Designing a minibinder against Jumonji domain containing 8

A tryptophan flanked by two histidines, in a loop of Jumonji domain containing 8, is the landmark of the site considered here. Around it lie further aromatic residues, in loops and strands. The starting binder is a 73-residue miniprotein that meets this surface with its own strands and loops. All the interfaces below are computer models, and every effect on binding is predicted from them, not measured.

Target sequence: RSRAACPGGPWRKAGHTLRGGPLGWTWTLSPPVLWDRMVRLSTANTYSYQKVDLPFQEYVEQLLHPQDPTSLGNDTLYFFGDNNFTEWASLFRHYSPPPFGLPGTAPAYSFGIAGAGSGVPFHWHGPGYSEVIYGRKRWFLYPPEKTPEFHPNKTTLAWLRDTYPALPPSARPLECTIRAGEVLYFPDRWWHATLNLDTSVFISTFLG

Starting binder: MKKNYQVEVEVPAEDEDKAIEKLMEKVEEVAREKGLGDNYEVFINDEPERFFPLKEGKKPRVLYQAIIQEKEK

Predicted starting complex, target first:
Amino acid sequence: RSRAACPGGPWRKAGHTLRGGPLGWTWTLSPPVLWDRMVRLSTANTYSYQKVDLPFQEYVEQLLHPQDPTSLGNDTLYFFGDNNFTEWASLFRHYSPPPFGLPGTAPAYSFGIAGAGSGVPFHWHGPGYSEVIYGRKRWFLYPPEKTPEFHPNKTTLAWLRDTYPALPPSARPLECTIRAGEVLYFPDRWWHATLNLDTSVFISTFLG
Amino acid sequence: MKKNYQVEVEVPAEDEDKAIEKLMEKVEEVAREKGLGDNYEVFINDEPERFFPLKEGKKPRVLYQAIIQEKEK
């Protein structure tokens, strides 16, 4: 019974349903004009990233492998956030963000696609929404006053192996898994870490 | 148990080359605020967040973050 609640909880956009497998989604979201684009990938979303520039087609077709759990995400390439609206307009044309805004904000999108076992280590920033378009993503969250126990150079998988099992109940995060068509709200300054449970396609809207 | 504190700076993309210096100034400010002396390490996140605003007239911004990790005595 001990499922941790997400802040604001996951919710579905009304009347919106996404269909297709991972390849169908990559084709829909990545029309031929985008396949040749060089994209910047991170080897892991840790505080010691290395970056790799590759054609987007090569990443999508060859490098979205399920992550080997024994490597704990250290070598898994991850694409998120290096996609401005003008250059990726054909993709964002098909996206309807959640119907909220914050007064005085200038919202921004980030698109990502990443293999199972990849994720983002704990950090915080301004508020926003993250929607999974395809796949499943697990979130681990702490309110601003509860700094998580983690090492900055460890992946989320390494944290799950090495730190998470020993956390006392009072130090455990809120946890939430979101799947296709579900959106998670992250409040201002809330710590969060993520883990893709499947190859996932996701879009985040940053409010501010 | 080691404590982690996050610091960050957000700059216009045209000023990205100044971000690390500003970030380290913030690190020193927070370390002083928390009473750490020199008993800490800094881990800089080299993957900055990039914000490409949807509204016309708004320029891209870049967010650099770091973790201050308190050393145990």

Substitutions always refer to the binder. Each mutant is made from, and compared with, the working design, meaning the best design up to that point.

1. M1Q is predicted to have essentially no effect on binding. Met1, at the binder's N-terminus, only grazes target Glu149, and glutamine does the same. With so little contact, the change from a hydrophobic to a polar side chain probably has little to act on. The starting binder remains the working design.

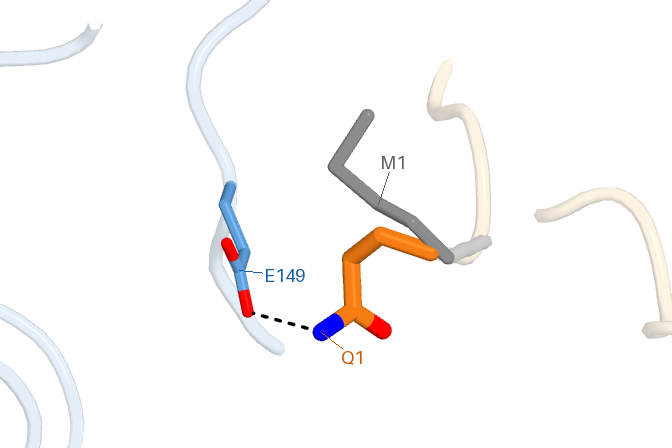
M1Q beside target Glu149, with the old side chain in gray, the new one in orange and the target in blue. Dashes in these pictures mark polar contacts in a single prediction; the discussion ignores those that don't recur across predictions.

2. With Q69Y, the binder is expected to bind about as tightly as before. Gln69, in the binder's fourth strand, brushes target Phe150, His151 and Pro152, whereas tyrosine rests against His151 and Pro152. Aromatic rings often pair well with histidine and proline, but the closer contact brings no predicted benefit here, and Gln69 stays.

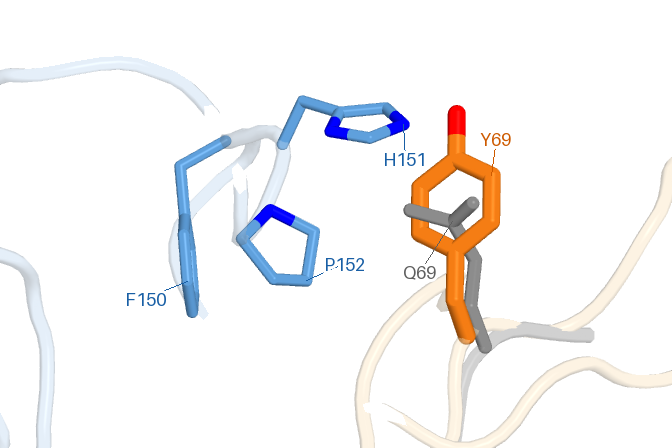
Q69Y with target Phe150, His151 and Pro152.

3. Mutant E8K/F52D shows a predicted loss of affinity. In the working design, Glu8 of the first strand lies against target Trp124, and Phe52 of the third strand against target Asn83 and Asn84. The mutant cannot be placed reliably on the target, so its contacts are unknown. Reversing a charge and replacing a ring with a small acid could each be disruptive, and this pairing cannot separate them. Neither is kept.

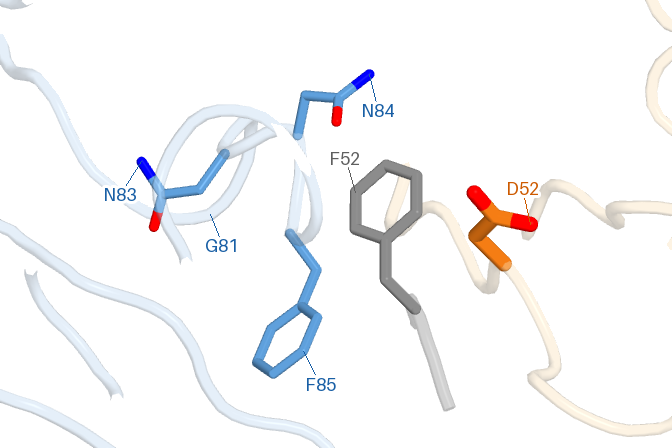
F52D with target Gly81, Asn83, Asn84 and Phe85.

4. As a variant of the working design, Q6F/N45K/Q65F is modelled as a far weaker binder. Binder Gln6 and Gln65, in the first and fourth strands, both hydrogen-bond to the backbone of target Trp124. Gln6 also contacts target His123, Trp124 and Trp191, while the binder's loop residue Asn45 leans on target Tyr47. No dependable binding mode emerges for the mutant, and it is dropped. Phenylalanine cannot replace those hydrogen bonds, which is a plausible cause, although the new lysine may contribute.

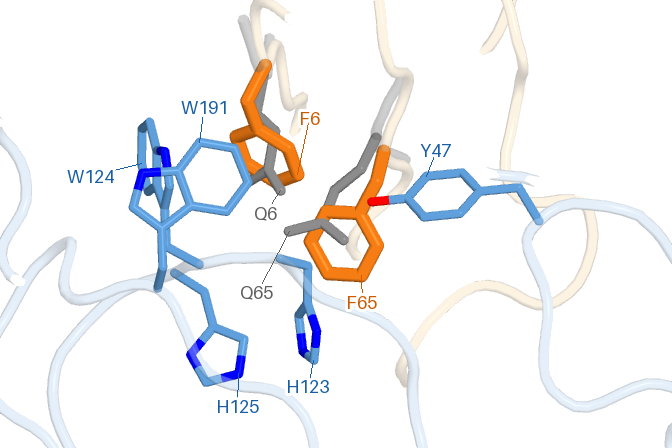
Q6F and Q65F with target Tyr47, His123, Trp124, His125 and Trp191.

5. K58R/L63E leaves predicted binding about where it was. Lys58, in a binder loop, rests on target Ala106, which arginine only skims. In the fourth strand, leucine and glutamate at position 63 both make marginal contact with target His125. Elsewhere, binder Phe51 picks up target Ala108. The two positions seem peripheral in this arrangement, and the working design is unchanged.

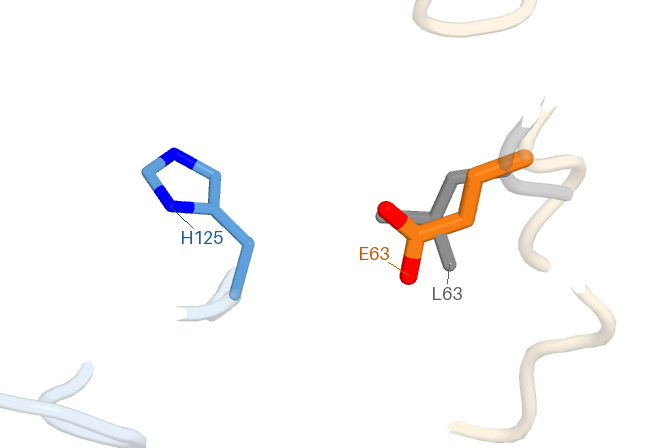
L63E beside target His125.

6. With Q6N, the binder is expected to bind more tightly. Asparagine keeps the hydrogen bond to the backbone of target Trp124 and still sits against Trp124 and Trp191, giving up only the contact with His123. It offers the same amide as glutamine on a side chain one methylene shorter, which may fit better among the rings and lose less freedom on binding. This mutant becomes the working design.

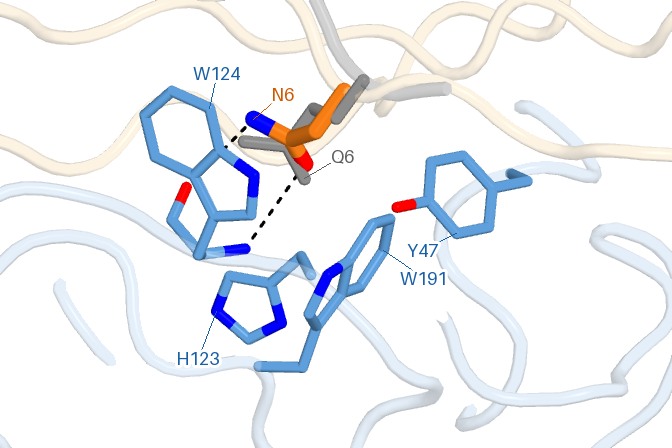
Q6N with target Tyr47, His123, Trp124 and Trp191.

7. Mutant N4Q shows a large predicted loss of affinity. Asn4, in the binder's first strand, both hydrogen-bonds to the backbone of target Phe150 and packs against that residue. Glutamine retains the bond without the packing. Binder Glu8 also leaves target Trp124, while binder Arg50 gains contact with target Gly81. In this background the longer side chain may shift how the strand sits, though the contacts hardly account for so large an effect. Asn4 stays.

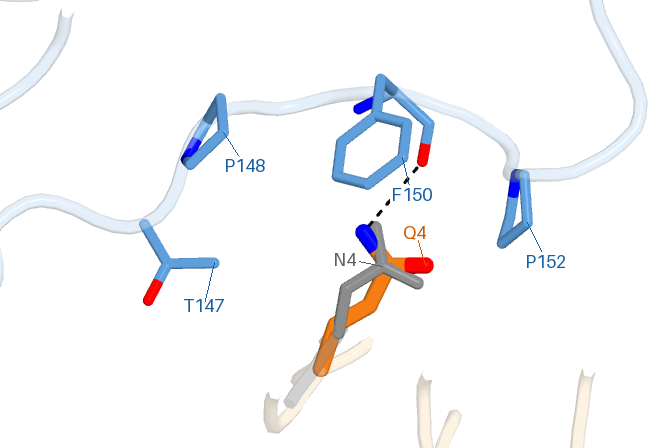
N4Q with target Thr147, Pro148, Phe150 and Pro152.

8. Made on the working design that carries Asn6, Q69Y is modelled as a weaker binder. Once again tyrosine settles against target His151 and Pro152, where glutamine only brushes the Phe150 to Pro152 stretch. These are the same local changes that were neutral earlier, so they do not explain the decline. In neither background does the ring improve the prediction, and it is not adopted.

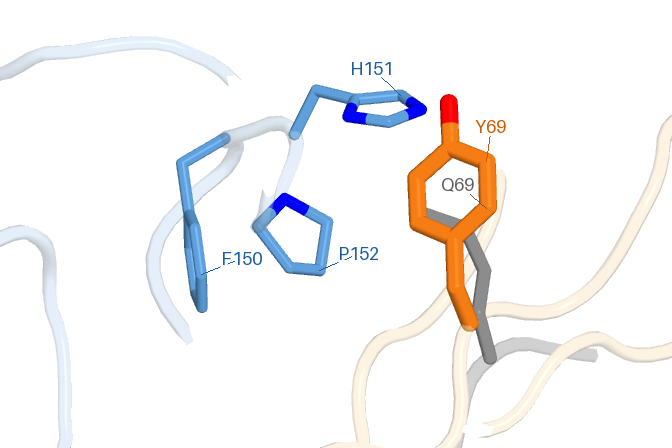
Q69Y in the Asn6 background, with target Phe150, His151 and Pro152.

9. N6V/F51W is predicted to be strongly unfavorable for binding. Valine has no side-chain group to make the bond from binder Asn6 to the backbone of target Trp124. Tryptophan adds bulk in the third strand, where binder Phe51 meets target Phe206. The mutant's placement on the target is too uncertain to read, so the lost bond and possible crowding both remain candidate explanations. It is set aside.

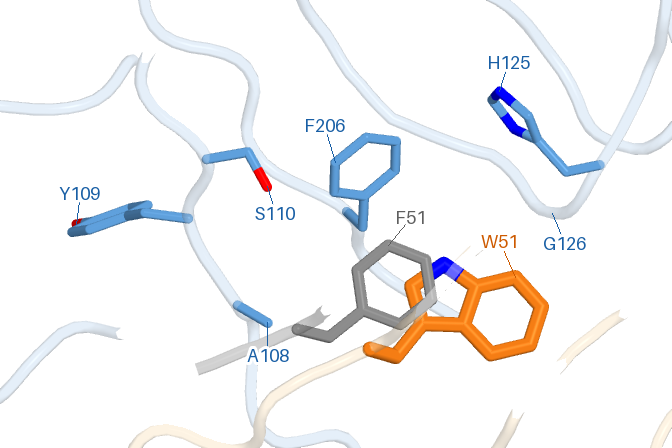
F51W with target Ala108, Tyr109, Ser110, His125, Gly126 and Phe206.

10. With N6V/I44V/R50S, the binder is expected to bind much less tightly. Val6 still touches target Trp124 and Trp191 but lacks the hydrogen bond. Position 44, in the second strand, only grazes the target with either residue. Arg50, in the third strand, forms a salt bridge with target Asp82 and uses its backbone to bond to Gly81 and Ser110, whereas serine holds no lasting contact. Binder Asn4, Glu8 and Asp46 also lose their packing on target Phe150, Trp124 and Tyr49, respectively, although Glu8 finds a salt bridge with target Arg189. Losing polar anchors at both positions 6 and 50 plausibly loosens the whole interface, and none of these substitutions is kept.

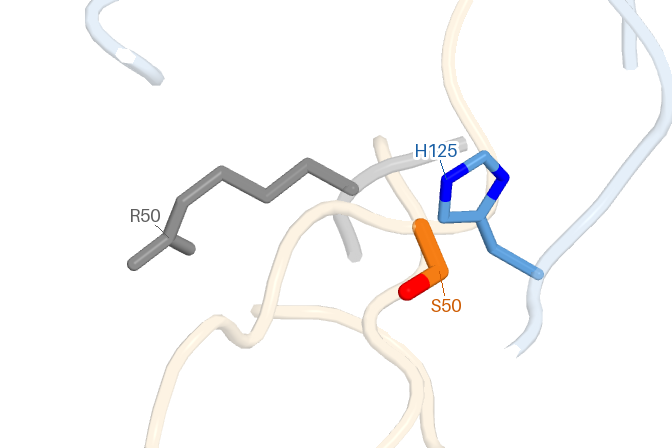
R50S, with the old binder laid onto the new pose and target His125 drawn.

11. Mutant F43Y/F51L shows a predicted gain in affinity. Tyr43, in the second strand, covers target His151, Pro152 and Asn153 just as phenylalanine did, and Leu51 preserves the contact with target Phe206. Nearby, binder Glu49 now lies against target Phe80 and hydrogen-bonds to Ser110, while binder Asp46 loses its packing on target Tyr49. The smaller leucine may let the third strand settle closer, and the tyrosine hydroxyl may suit its polar neighbours, but neither can be credited alone. Both enter the working design.

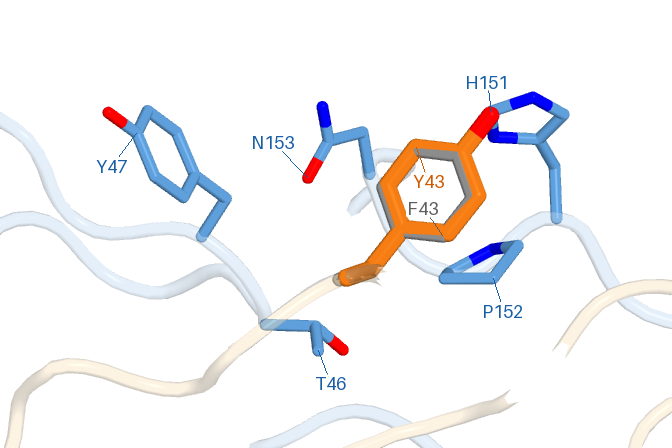
F43Y with target Thr46, Tyr47, His151, Pro152 and Asn153.

12. As a variant of the working design, Y43S/D46V is modelled as a weaker binder. Serine reaches only Pro152 of the target patch that Tyr43 spans. In the following binder loop, Val46 rests on target Tyr49, but the bond from the Asp46 backbone to target Lys51 is gone. Binder Gln65 gains a hydrogen bond to the backbone of target Trp124, apparently without compensating. The missing ring is a reasonable suspect, though the loop change may share the responsibility. Tyr43 and Asp46 stay.

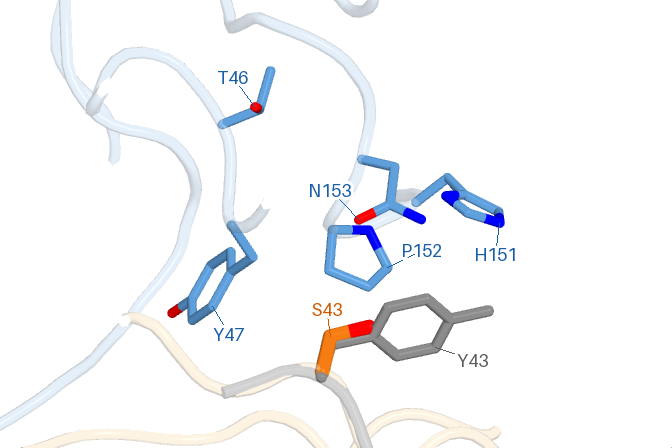
Y43S with target Thr46, Tyr47, His151, Pro152 and Asn153.

13. P53F is predicted to be unfavorable for binding. Pro53, in the binder's third strand, only skims target Pro107 and Ala108, while phenylalanine lies against Ala106, Pro107 and Ala108. However, the neighbouring binder residue, Leu54, loses both its packing on Pro107 and the hydrogen bond between their backbones. Proline may hold the chain in the shape this pairing needs, or the ring may push the two backbones apart. Pro53 is retained.

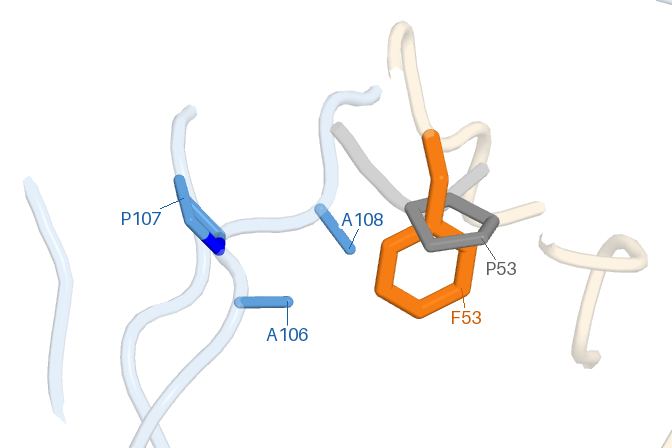
P53F with target Ala106, Pro107 and Ala108.

14. With M1Q/N4Q/K58E, the binder is expected to bind more tightly. Gln1 rests on target Glu149, and Glu58 grazes target Ala106, where neither old residue has a stable contact in the working design. Gln4 now keeps both the backbone bond and the packing at target Phe150. Further away, binder Ala13 meets target Phe85, binder Glu16 hydrogen-bonds to target Asn83, and binder Asp46 regains its packing on target Tyr49. In exchange, binder Glu49 gives up target Phe80, and binder Arg50 loses its backbone pairing with target Gly81 and its salt bridge with Asp82. Such scattered changes suggest that the binder reseats itself. M1Q alone was neutral and N4Q alone strongly unfavorable in earlier predictions, but the background has since changed, so the gain cannot simply be assigned to K58E. All three are carried forward.

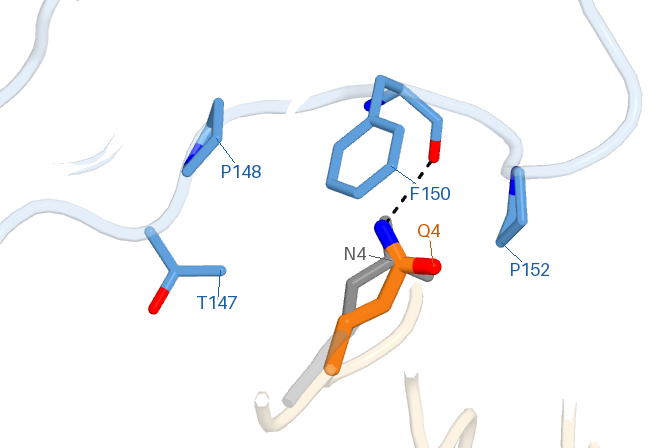
N4Q as part of M1Q/N4Q/K58E, with target Thr147, Pro148, Phe150 and Pro152.

15. Mutant N6E/E8I/E58G shows a large predicted loss of affinity. In the working design, Asn6 bonds to the backbone of target Trp124 and contacts Trp124 and Trp191, Glu8 lies along target Trp124 and His125, and Glu58 has little contact. The mutant yields no trustworthy arrangement on the target. A charged group at position 6 may be costly to enclose among tryptophans, but the isoleucine and the flexible glycine could also matter. The mutant is not kept.

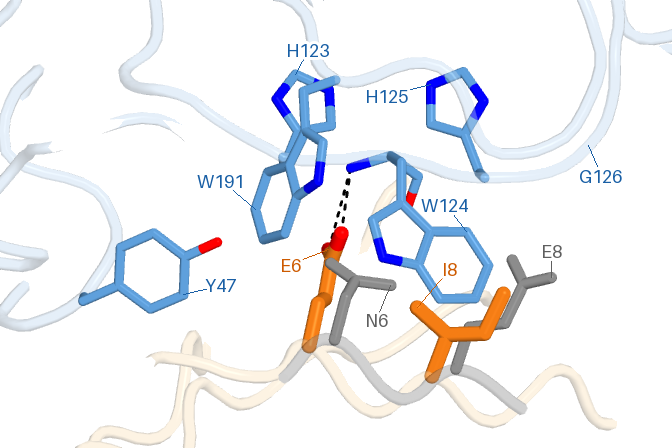
N6E and E8I with target Tyr47, His123, Trp124, His125, Gly126 and Trp191.

The best design overall is the fourteenth mutant, which differs from the start by M1Q/N4Q/Q6N/F43Y/F51L/K58E. It is predicted to bind far better than the starting binder, and its interface is modelled with confidence.

Final binder: QKKQYNVEVEVPAEDEDKAIEKLMEKVEEVAREKGLGDNYEVYINDEPERLFPLKEGEKPRVLYQAIIQEKEK

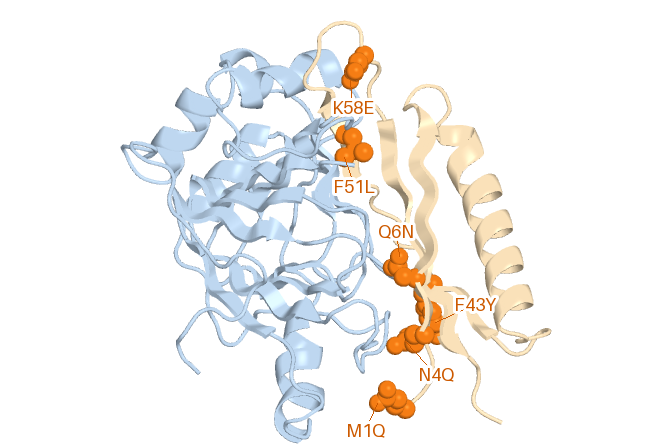
The final complex, with the target in pale blue, the binder in pale orange and the side chains that differ from the start as orange spheres.

On the binder's first strand, the predictions favor neutral amides that reach the target's backbone while lying against its aromatic residues. Asn6, at target Trp124 and Trp191, has the clearest support, as the only improvement made by a single substitution. Position 4 does a similar job at target Phe150, although whether asparagine or glutamine serves better depends on the rest of the binder.

Elsewhere, the predictions favor an aromatic ring at binder position 43, over target His151 to Asn153, and a moderately sized hydrophobic residue at 51, against target Phe206. In the final model, binder Phe52 sits among target Phe85, Trp88, Ala89, Phe92, Tyr109 and Phe111, and binder Ile67 among target Tyr47, Phe150, Pro152 and Trp191, so both appear to call for hydrophobic side chains. Binder Glu47 pairs with target Lys51, Arg50 hydrogen-bonds to the target loop from Phe80 to Asn83, and Pro53 seems to support the backbone pairing of Leu54 with target Pro107.

The predictions argue against adding rings at binder positions 53 and 69, where extra contact brings no gain. They also discourage hydrophobic or acidic residues at 6, serine at 43 or 50, tryptophan at 51, and the loss of Glu8 or Phe52, though each of these is tested only alongside other substitutions.